The target is a bacterial protein of the RidA family.

Target sequence: MKKTGYNTENLGQLPWFNWGLDVSGAKDFFFVTGTCDYNHKGVIKNPNDPIGQTKQILAYMEEVFSQAGYTKQDIVAINWCVTKDVNPAQTRAILKVWEDYIDDLEVKPSGGTWKYIHALIDPGMMVELELILAR

Its site spans two helical stretches and their neighbouring loops, and the binder is a 79-residue minibinder.

Starting binder sequence: GRVEEAIRLAREYLEEFDLEVKDASADVSEHNDDIFAVIDVTLENGEKFPMLMVFRDGEARTWFFNTLEEVLDQIRQFI

On the target, Pro50, Ile51, Ala89 and Ala93 offer nonpolar surface. Asn48, Asp49, Asp85, Asn87 and Gln90 offer hydrogen-bonding groups, while Lys55, Arg92 and Lys96 carry positive charge. All structures and outcomes here are model predictions, and experiments might show something different. Each round edits the incumbent, the best design so far.

## Round 1

What follows from p.Glu16Lys, p.Phe17Met, p.Phe64Leu and p.Phe65Gln? Binder Glu16 forms a salt bridge with target Lys55. Phe17 lies against target Ile51, Ala93, Lys96 and Val97, Phe64 against target Ile51, Ala89 and Gln90, and Phe65 against target Asn48.

The modelled interaction gets much weaker, with no reliable pose. Placing lysine opposite target Lys55 may cause repulsion, though three aromatic rings disappear at the same time.

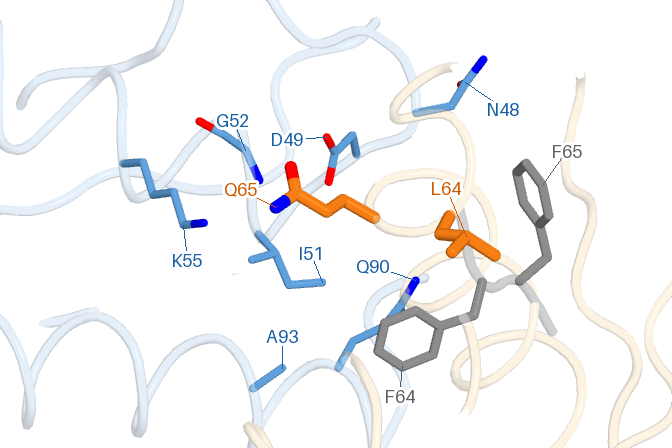
Binder edits p.Phe64Leu and p.Phe65Gln, with old side chains in gray, new ones in orange, and target residues including Asn48, Ile51 and Gln90 in blue. Here and below, any dashes link polar atoms that lie close in one sampled model; the text follows the consensus of the predictions, so the two can differ.

## Round 2

How do p.Phe17Val and p.Phe64Met fare? Both binder rings touch target Ile51, Phe17 from the first helix and Phe64 from the fourth strand.

Computed binding goes up, and this variant becomes the incumbent. Val17 keeps target Ala93 and Lys96, while Met64 keeps target Ala89 and Gln90. Smaller nonpolar side chains may fit more easily, but the contacts do not explain the gain: the salt bridge to target Lys55 and a backbone hydrogen bond to target Asn87 are lost.

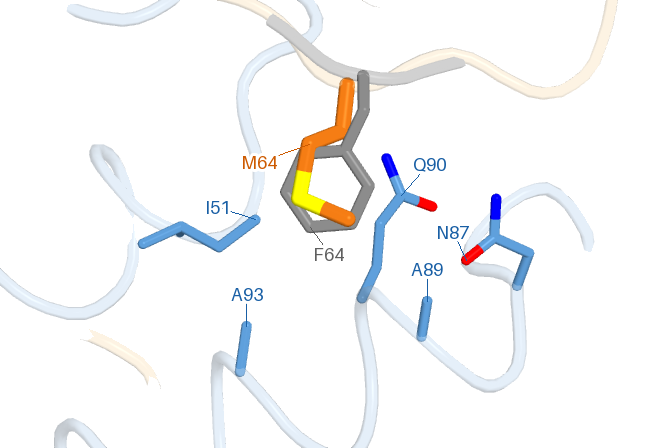
Edit p.Phe64Met beside target Ile51, Ala89 and Gln90.

## Round 3

What happens with p.Arg61Asn, p.Thr62Ile, p.Trp63Ser and p.Phe78Tyr? Binder Trp63 hydrogen-bonds to the backbone of target Pro47 and covers target Asn48 and Asp49. Binder Arg61 and Thr62 only graze that loop, and Phe78 has no lasting contact.

The variant is expected to be a stronger binder, so all four edits carry forward. Ser63 hydrogen-bonds to target Asp49, while binder Met64 reaches target Ile51 and binder Glu70 meets target Asn48. Removing the bulky indole may let the strand settle closer, though no edit is tested alone.

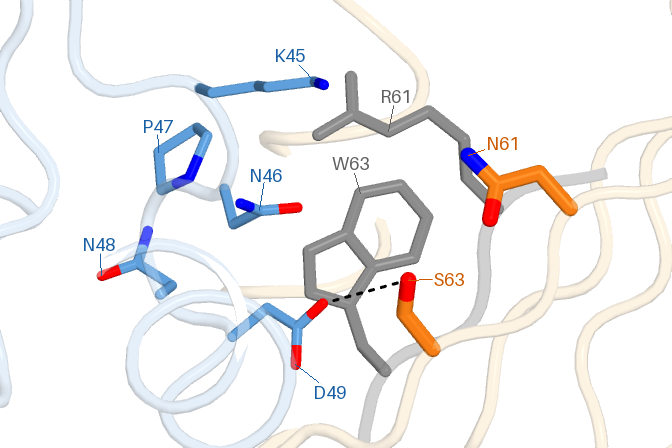
Edits p.Trp63Ser and p.Arg61Asn beside target Pro47, Asn48 and Asp49.

## Round 4

Where do p.Val17Glu, p.Phe65His, p.Glu70His and p.Gln77Phe lead? Val17 touches target Ala93 and Lys96, Phe65 and Glu70 both touch target Asn48, and Gln77 skims target Pro47.

Computed binding goes down sharply. The binder cannot be placed reliably, and one possible cost is burying a charge against target Ala93.

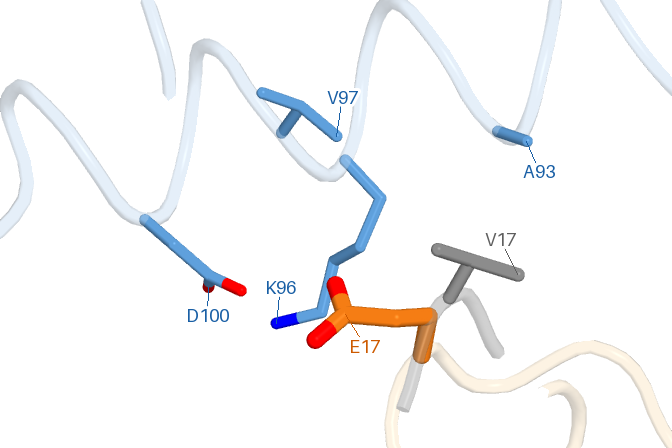
Edit p.Val17Glu, overlaid on the earlier pose, near target Ala93 and Lys96.

## Round 5

What comes of p.Asp18Glu, p.Glu47Ile, p.Asn66Val and p.Glu70Lys? Asp18 rests on target Lys96, Glu47 pairs with target Arg92, and Glu70 touches target Asn48. Asn66 hydrogen-bonds to target Asn87 and the backbone of target Asp85.

This design is expected to be a far weaker binder, and its pose is uncertain. Isoleucine and valine side chains cannot supply the former salt bridge and hydrogen bonds, which probably contributes.

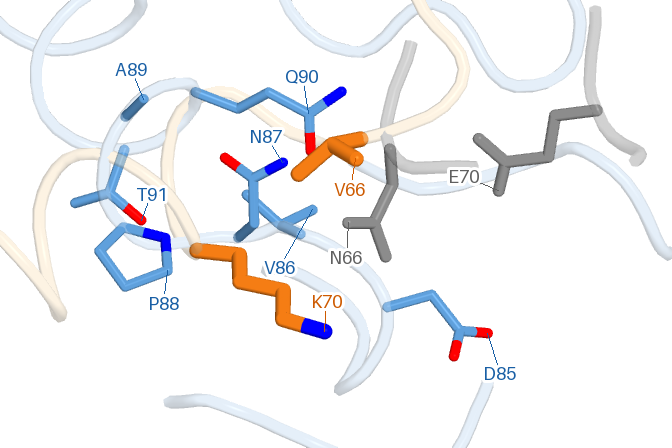
Edits p.Asn66Val and p.Glu70Lys, overlaid on the earlier pose, with target Asp85 and Asn87.

## Round 6

How does the incumbent respond to p.Glu47Met, p.Ser63Gly and p.Glu70Leu? The old residues respectively pair with target Arg92, hydrogen-bond to target Asp49 and touch target Asn48.

The modelled interaction gets far weaker. No dependable pose emerges, perhaps because three polar target residues lose their polar partners together.

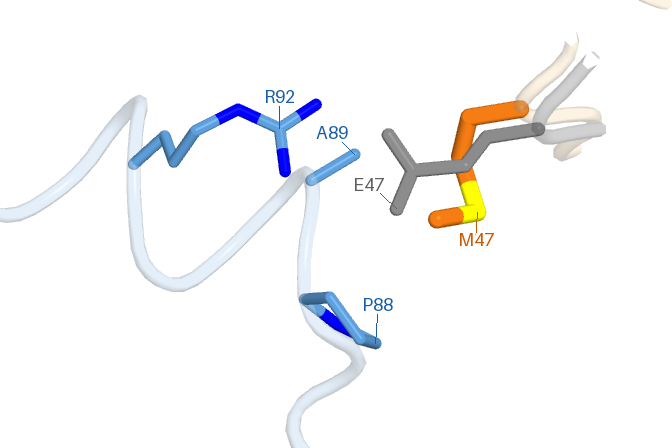
Edit p.Glu47Met, overlaid on the earlier pose, near target Ala89 and Arg92.

## Round 7

What do p.Met53Leu, p.Ser63Trp and p.Met64Trp bring? Met53 makes no regular contact, Ser63 bonds to target Asp49, and Met64 sits against target Ile51, Ala89 and Gln90.

Computed binding goes down steeply. Yet Trp63 regains target Pro47, Trp64 reaches target Pro50 and Ala93, and the salt bridge to target Lys55 returns. Position 64 does lose target Ile51, and two indoles may be too bulky, but the contacts give no clear explanation.

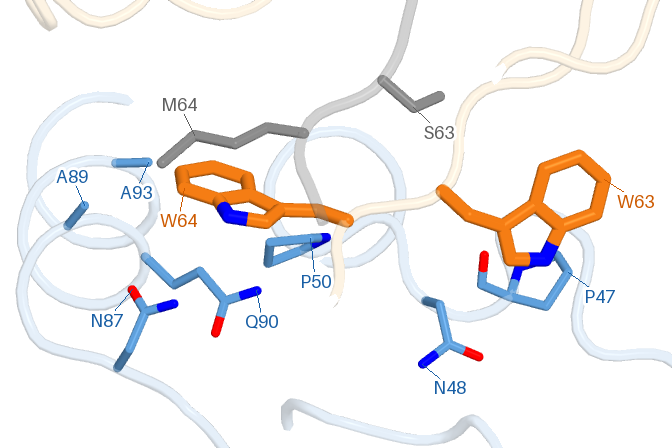
Edits p.Met64Trp and p.Ser63Trp among target Pro47, Asn48, Pro50 and Gln90.

## Round 8

What is the effect of p.Glu16Leu with p.Leu19Ile? In the incumbent, Glu16 only brushes target Lys96 and Asp100, while Leu19, in a loop, leans on target Ala89 and Arg92.

A much weaker binder is expected. Ile19 keeps both partners, but binder Glu47 loses its salt bridge to target Arg92 and binder Asp18 leaves target Lys96. Isoleucine branches nearer the backbone and may shift the loop.

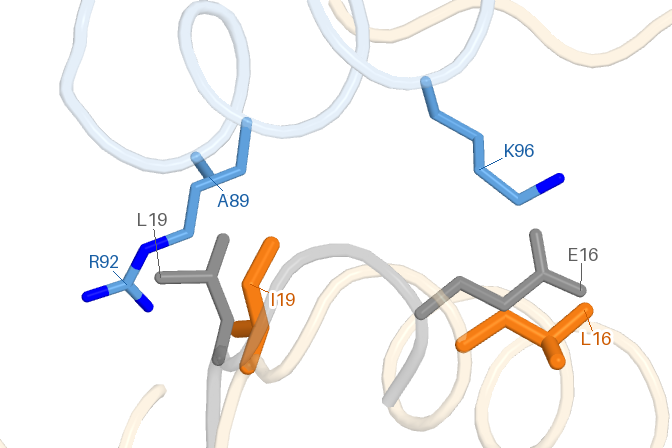
Edits p.Leu19Ile and p.Glu16Leu, with the old binder overlaid, near target Ala89, Arg92 and Lys96.

## Round 9

And if p.Glu16Leu comes with p.Leu19Phe and p.Glu70Arg? Glu16 is at the fringe of the site, Leu19 contacts target Ala89 and Arg92, and Glu70 contacts target Asn48.

The modelled interaction again gets much weaker, this time without a trustworthy pose. Crowding by the new ring or the charge reversal at position 70 could be responsible.

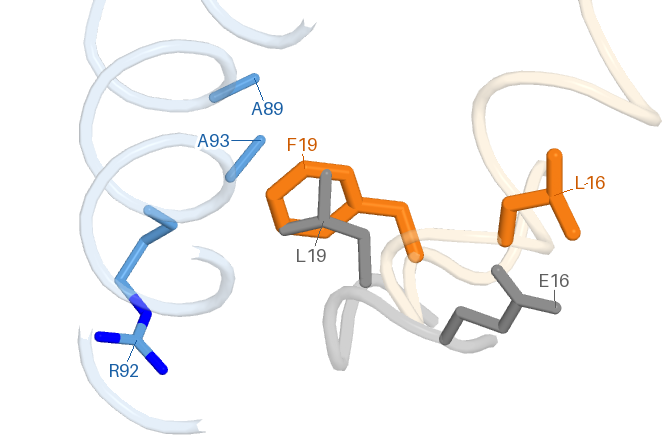
Edits p.Leu19Phe and p.Glu16Leu with target Ala89, Arg92 and Ala93.

## Round 10

How do p.Tyr13Trp and p.Glu70Arg play out? Tyr13 lightly touches target Asp49 and Ile51, and Glu70 lies against target Asn48.

Computed binding goes down a long way, leaving the pose unresolved. Arg70 recurs from the previous round, which makes it a suspect, although the larger ring at position 13 may also matter.

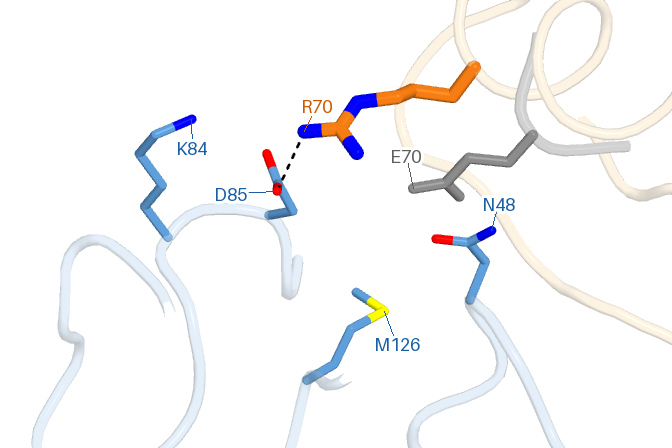
Edit p.Glu70Arg with target Asn48, Lys84 and Asp85.

## Round 11

What results from p.Val17Ile, p.Asp18Ser, p.Asn45Asp and p.Phe49Tyr? Val17 touches target Ala93 and shares target Lys96 with Asp18. Asn45 grazes target Arg92, and Phe49 covers target Ala89.

The variant is expected to bind far more weakly. The backbones of Ile17 and Ser18 bond to target Arg92 and Tyr49 adds target Asn87, but Asp45 makes no stable contact. Binder Met64 and Asn66 lose packing against target Gln90 and Asn87 respectively, so the additions may come at that region's expense.

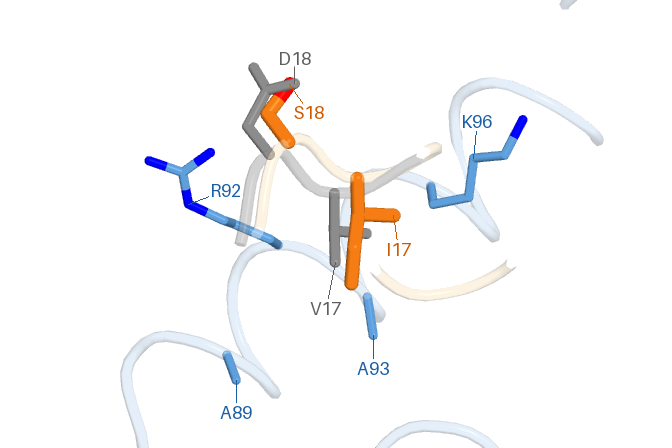
Edits p.Val17Ile and p.Asp18Ser, with the old binder overlaid, near target Arg92, Ala93 and Lys96.

## Round 12

What changes with p.Asp18Gly and p.Asn45Arg? Asp18 lies along target Lys96, and Asn45 scarcely reaches target Arg92.

The modelled interaction becomes far weaker. Gly18 hardly meets target Lys96, and Arg45 presses against target Arg92. Repulsion between the arginines and a looser glycine loop are both plausible costs.

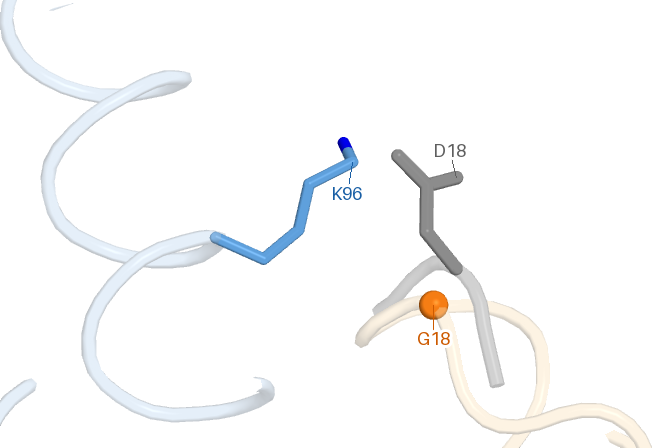
Edit p.Asp18Gly beside target Lys96.

## Round 13

Where do p.Phe49Lys, p.Ser63Asn, p.Glu70Arg and p.Gln77Ser take the design? The old residues respectively meet the target's Ala89, Asp49, Asn48 and, faintly, Pro47.

Computed binding goes down heavily, and no convincing pose is found. Lys49 would put positive charge on a nonpolar patch near target Arg92, possibly compounding any cost of binder Arg70.

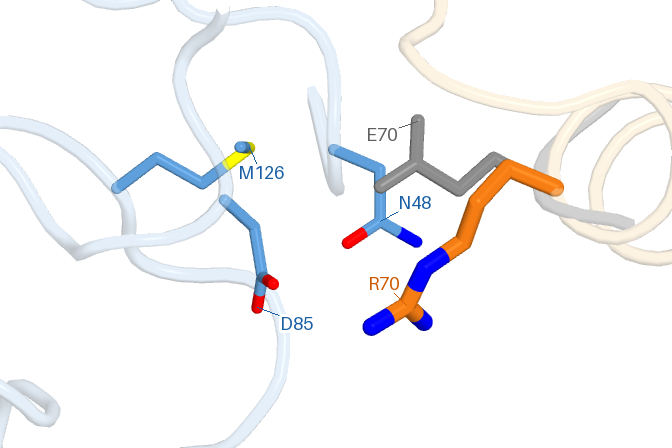
Edit p.Glu70Arg, overlaid on the earlier pose, with target Asn48, Asp85 and Met126.

## Round 14

What follows from p.Glu16Asp, p.Val71Ala and p.Gln77Glu? Glu16 brushes target Lys96 and Asp100, Val71 has no lasting contact, and Gln77 skims target Pro47.

The modelled interaction gets much stronger, and all three edits enter the incumbent. Asp16 forms a salt bridge with target Lys55, and binder Tyr13 now hydrogen-bonds to target Asp49 and the backbone of target Gly52. Some contacts lapse, including binder Ser63's bond to target Asp49. The shorter acid may draw the first helix into place, although Ala71 and Glu77, which lack steady target contacts, could help indirectly.

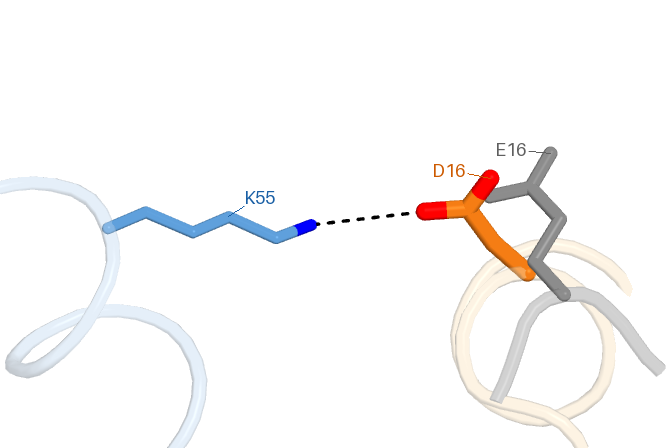
Edit p.Glu16Asp beside target Lys55.

## Round 15

How do p.Asp16Gln, p.Asn45Asp, p.Glu47Asp and p.Phe49Tyr fare? Asp16 pairs with target Lys55 and Glu47 with target Arg92, which Asn45 grazes. Phe49 now covers target Ala89 and Gln90.

The result is expected to be a much weaker binder, with no reliable placement. Both salt bridges may suffer, since glutamine is neutral and aspartate has less reach than glutamate.

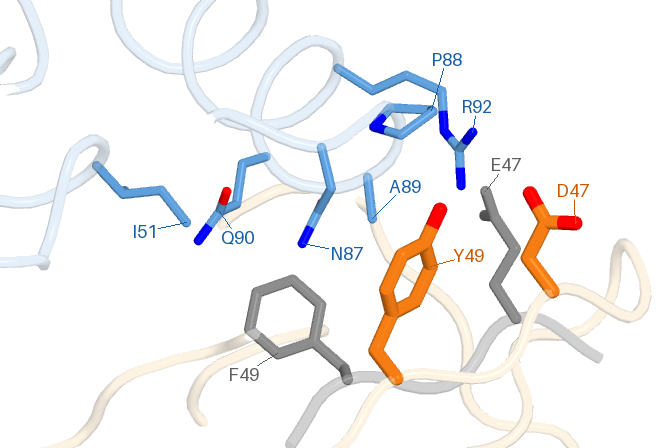
Edits p.Phe49Tyr and p.Glu47Asp near target Ala89, Gln90 and Arg92.

## Round 16

What happens with p.Tyr13Arg, p.Val17Leu, p.Glu47Gln and p.Ser63Thr? Tyr13 bonds to target Asp49 and Gly52, and Val17 touches target Ile51, Ala93 and Lys96. Glu47 pairs with target Arg92, and Ser63 rests on target Asn48.

Computed binding goes down greatly. The pose is too uncertain to read, but losing the tyrosine's bonds and the glutamate's charge is a likely cause.

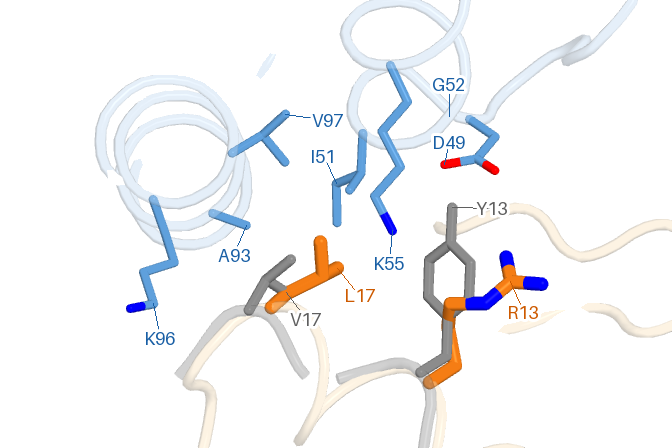
Edits p.Val17Leu and p.Tyr13Arg, overlaid on the earlier pose, near target Asp49, Ile51 and Ala93.

## Round 17

What do p.Asp18Thr, p.Leu19Gln, p.Glu47Ile and p.Phe65Glu do? Asp18 and Glu47 form salt bridges with target Lys96 and Arg92 respectively. Leu19 covers target Ala89 and Ala93, and Phe65 touches target Asn48.

The modelled interaction gets far weaker and has no settled pose. Removing two salt-bridging acids while making two nonpolar contacts polar probably mismatches this surface.

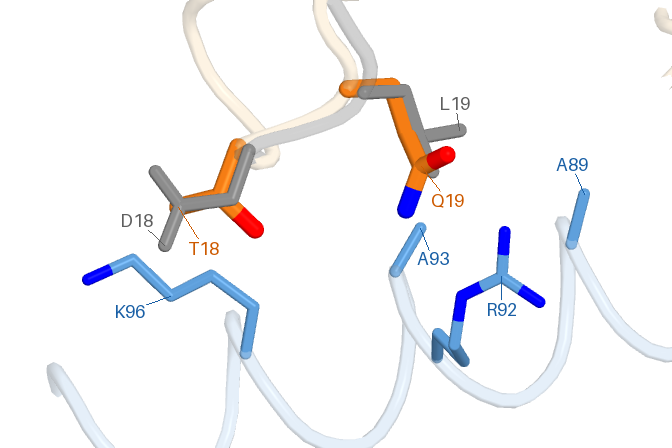
Edits p.Asp18Thr and p.Leu19Gln, overlaid on the earlier pose, near target Ala89, Ala93 and Lys96.

## Round 18

What comes of p.Tyr13Phe, p.Glu47Asp and p.Ser63Asp? Tyr13 hydrogen-bonds to target Asp49 and Gly52, Glu47 pairs with target Arg92, and Ser63 touches target Asn48.

A far weaker binder is expected, and its position is uncertain. Each small change could matter: Phe13 lacks the bonding hydroxyl, Asp47 is shorter, and Asp63 would bring negative charge near target Asp49.

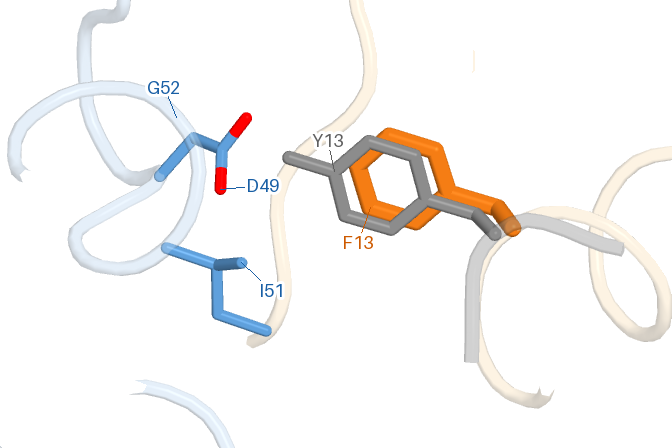
Edit p.Tyr13Phe, overlaid on the earlier pose, near target Asp49, Ile51 and Gly52.

## What the predictions favor

The best design comes from round 14 and is expected to be a far stronger binder than the start. It carries p.Glu16Asp, p.Phe17Val, p.Arg61Asn, p.Thr62Ile, p.Trp63Ser, p.Phe64Met, p.Val71Ala, p.Gln77Glu and p.Phe78Tyr.

Final binder sequence: GRVEEAIRLAREYLEDVDLEVKDASADVSEHNDDIFAVIDVTLENGEKFPMLMVFRDGEANISMFNTLEEALDQIREYI

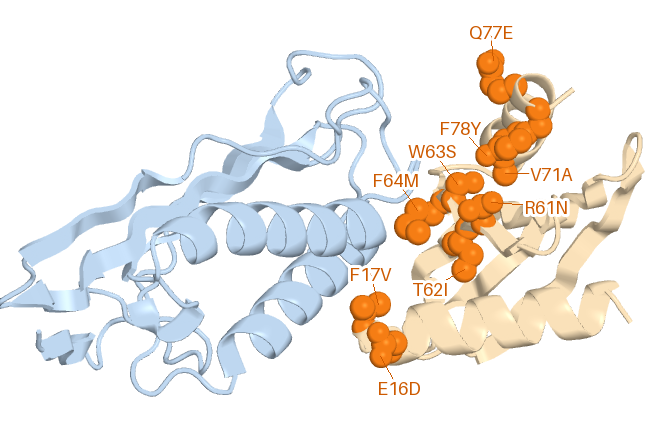
The final complex, with the target in pale blue, the binder in pale orange, and side chains that differ from the start as orange spheres.

This interface is confidently predicted, but edits always come in groups, so preferences at single positions are inferences. The predictions favor binder acids opposite the target's positive charges: Asp16 for target Lys55, Asp18 for target Lys96, and the longer Glu47 for target Arg92.

For packing, they favor moderately sized nonpolar side chains, with binder Val17, Leu19 and Met64 together covering target Pro50, Ile51, Ala89 and Ala93, flanked by the rings of binder Phe49 and Phe65. Hydrogen bonds come from binder Tyr13 to target Asp49 and Gly52, and from binder Asn66 to target Asp85 and Asn87. A small serine at binder position 63 suits the loop around target Asn48.

The predictions argue against positive charge at binder positions 16, 45, 49 and 70, paired tryptophans at 63 and 64, and replacing Tyr13, Leu19 or Glu47. They also disfavor adding contacts where doing so disturbs the packing and charge pairs already in place.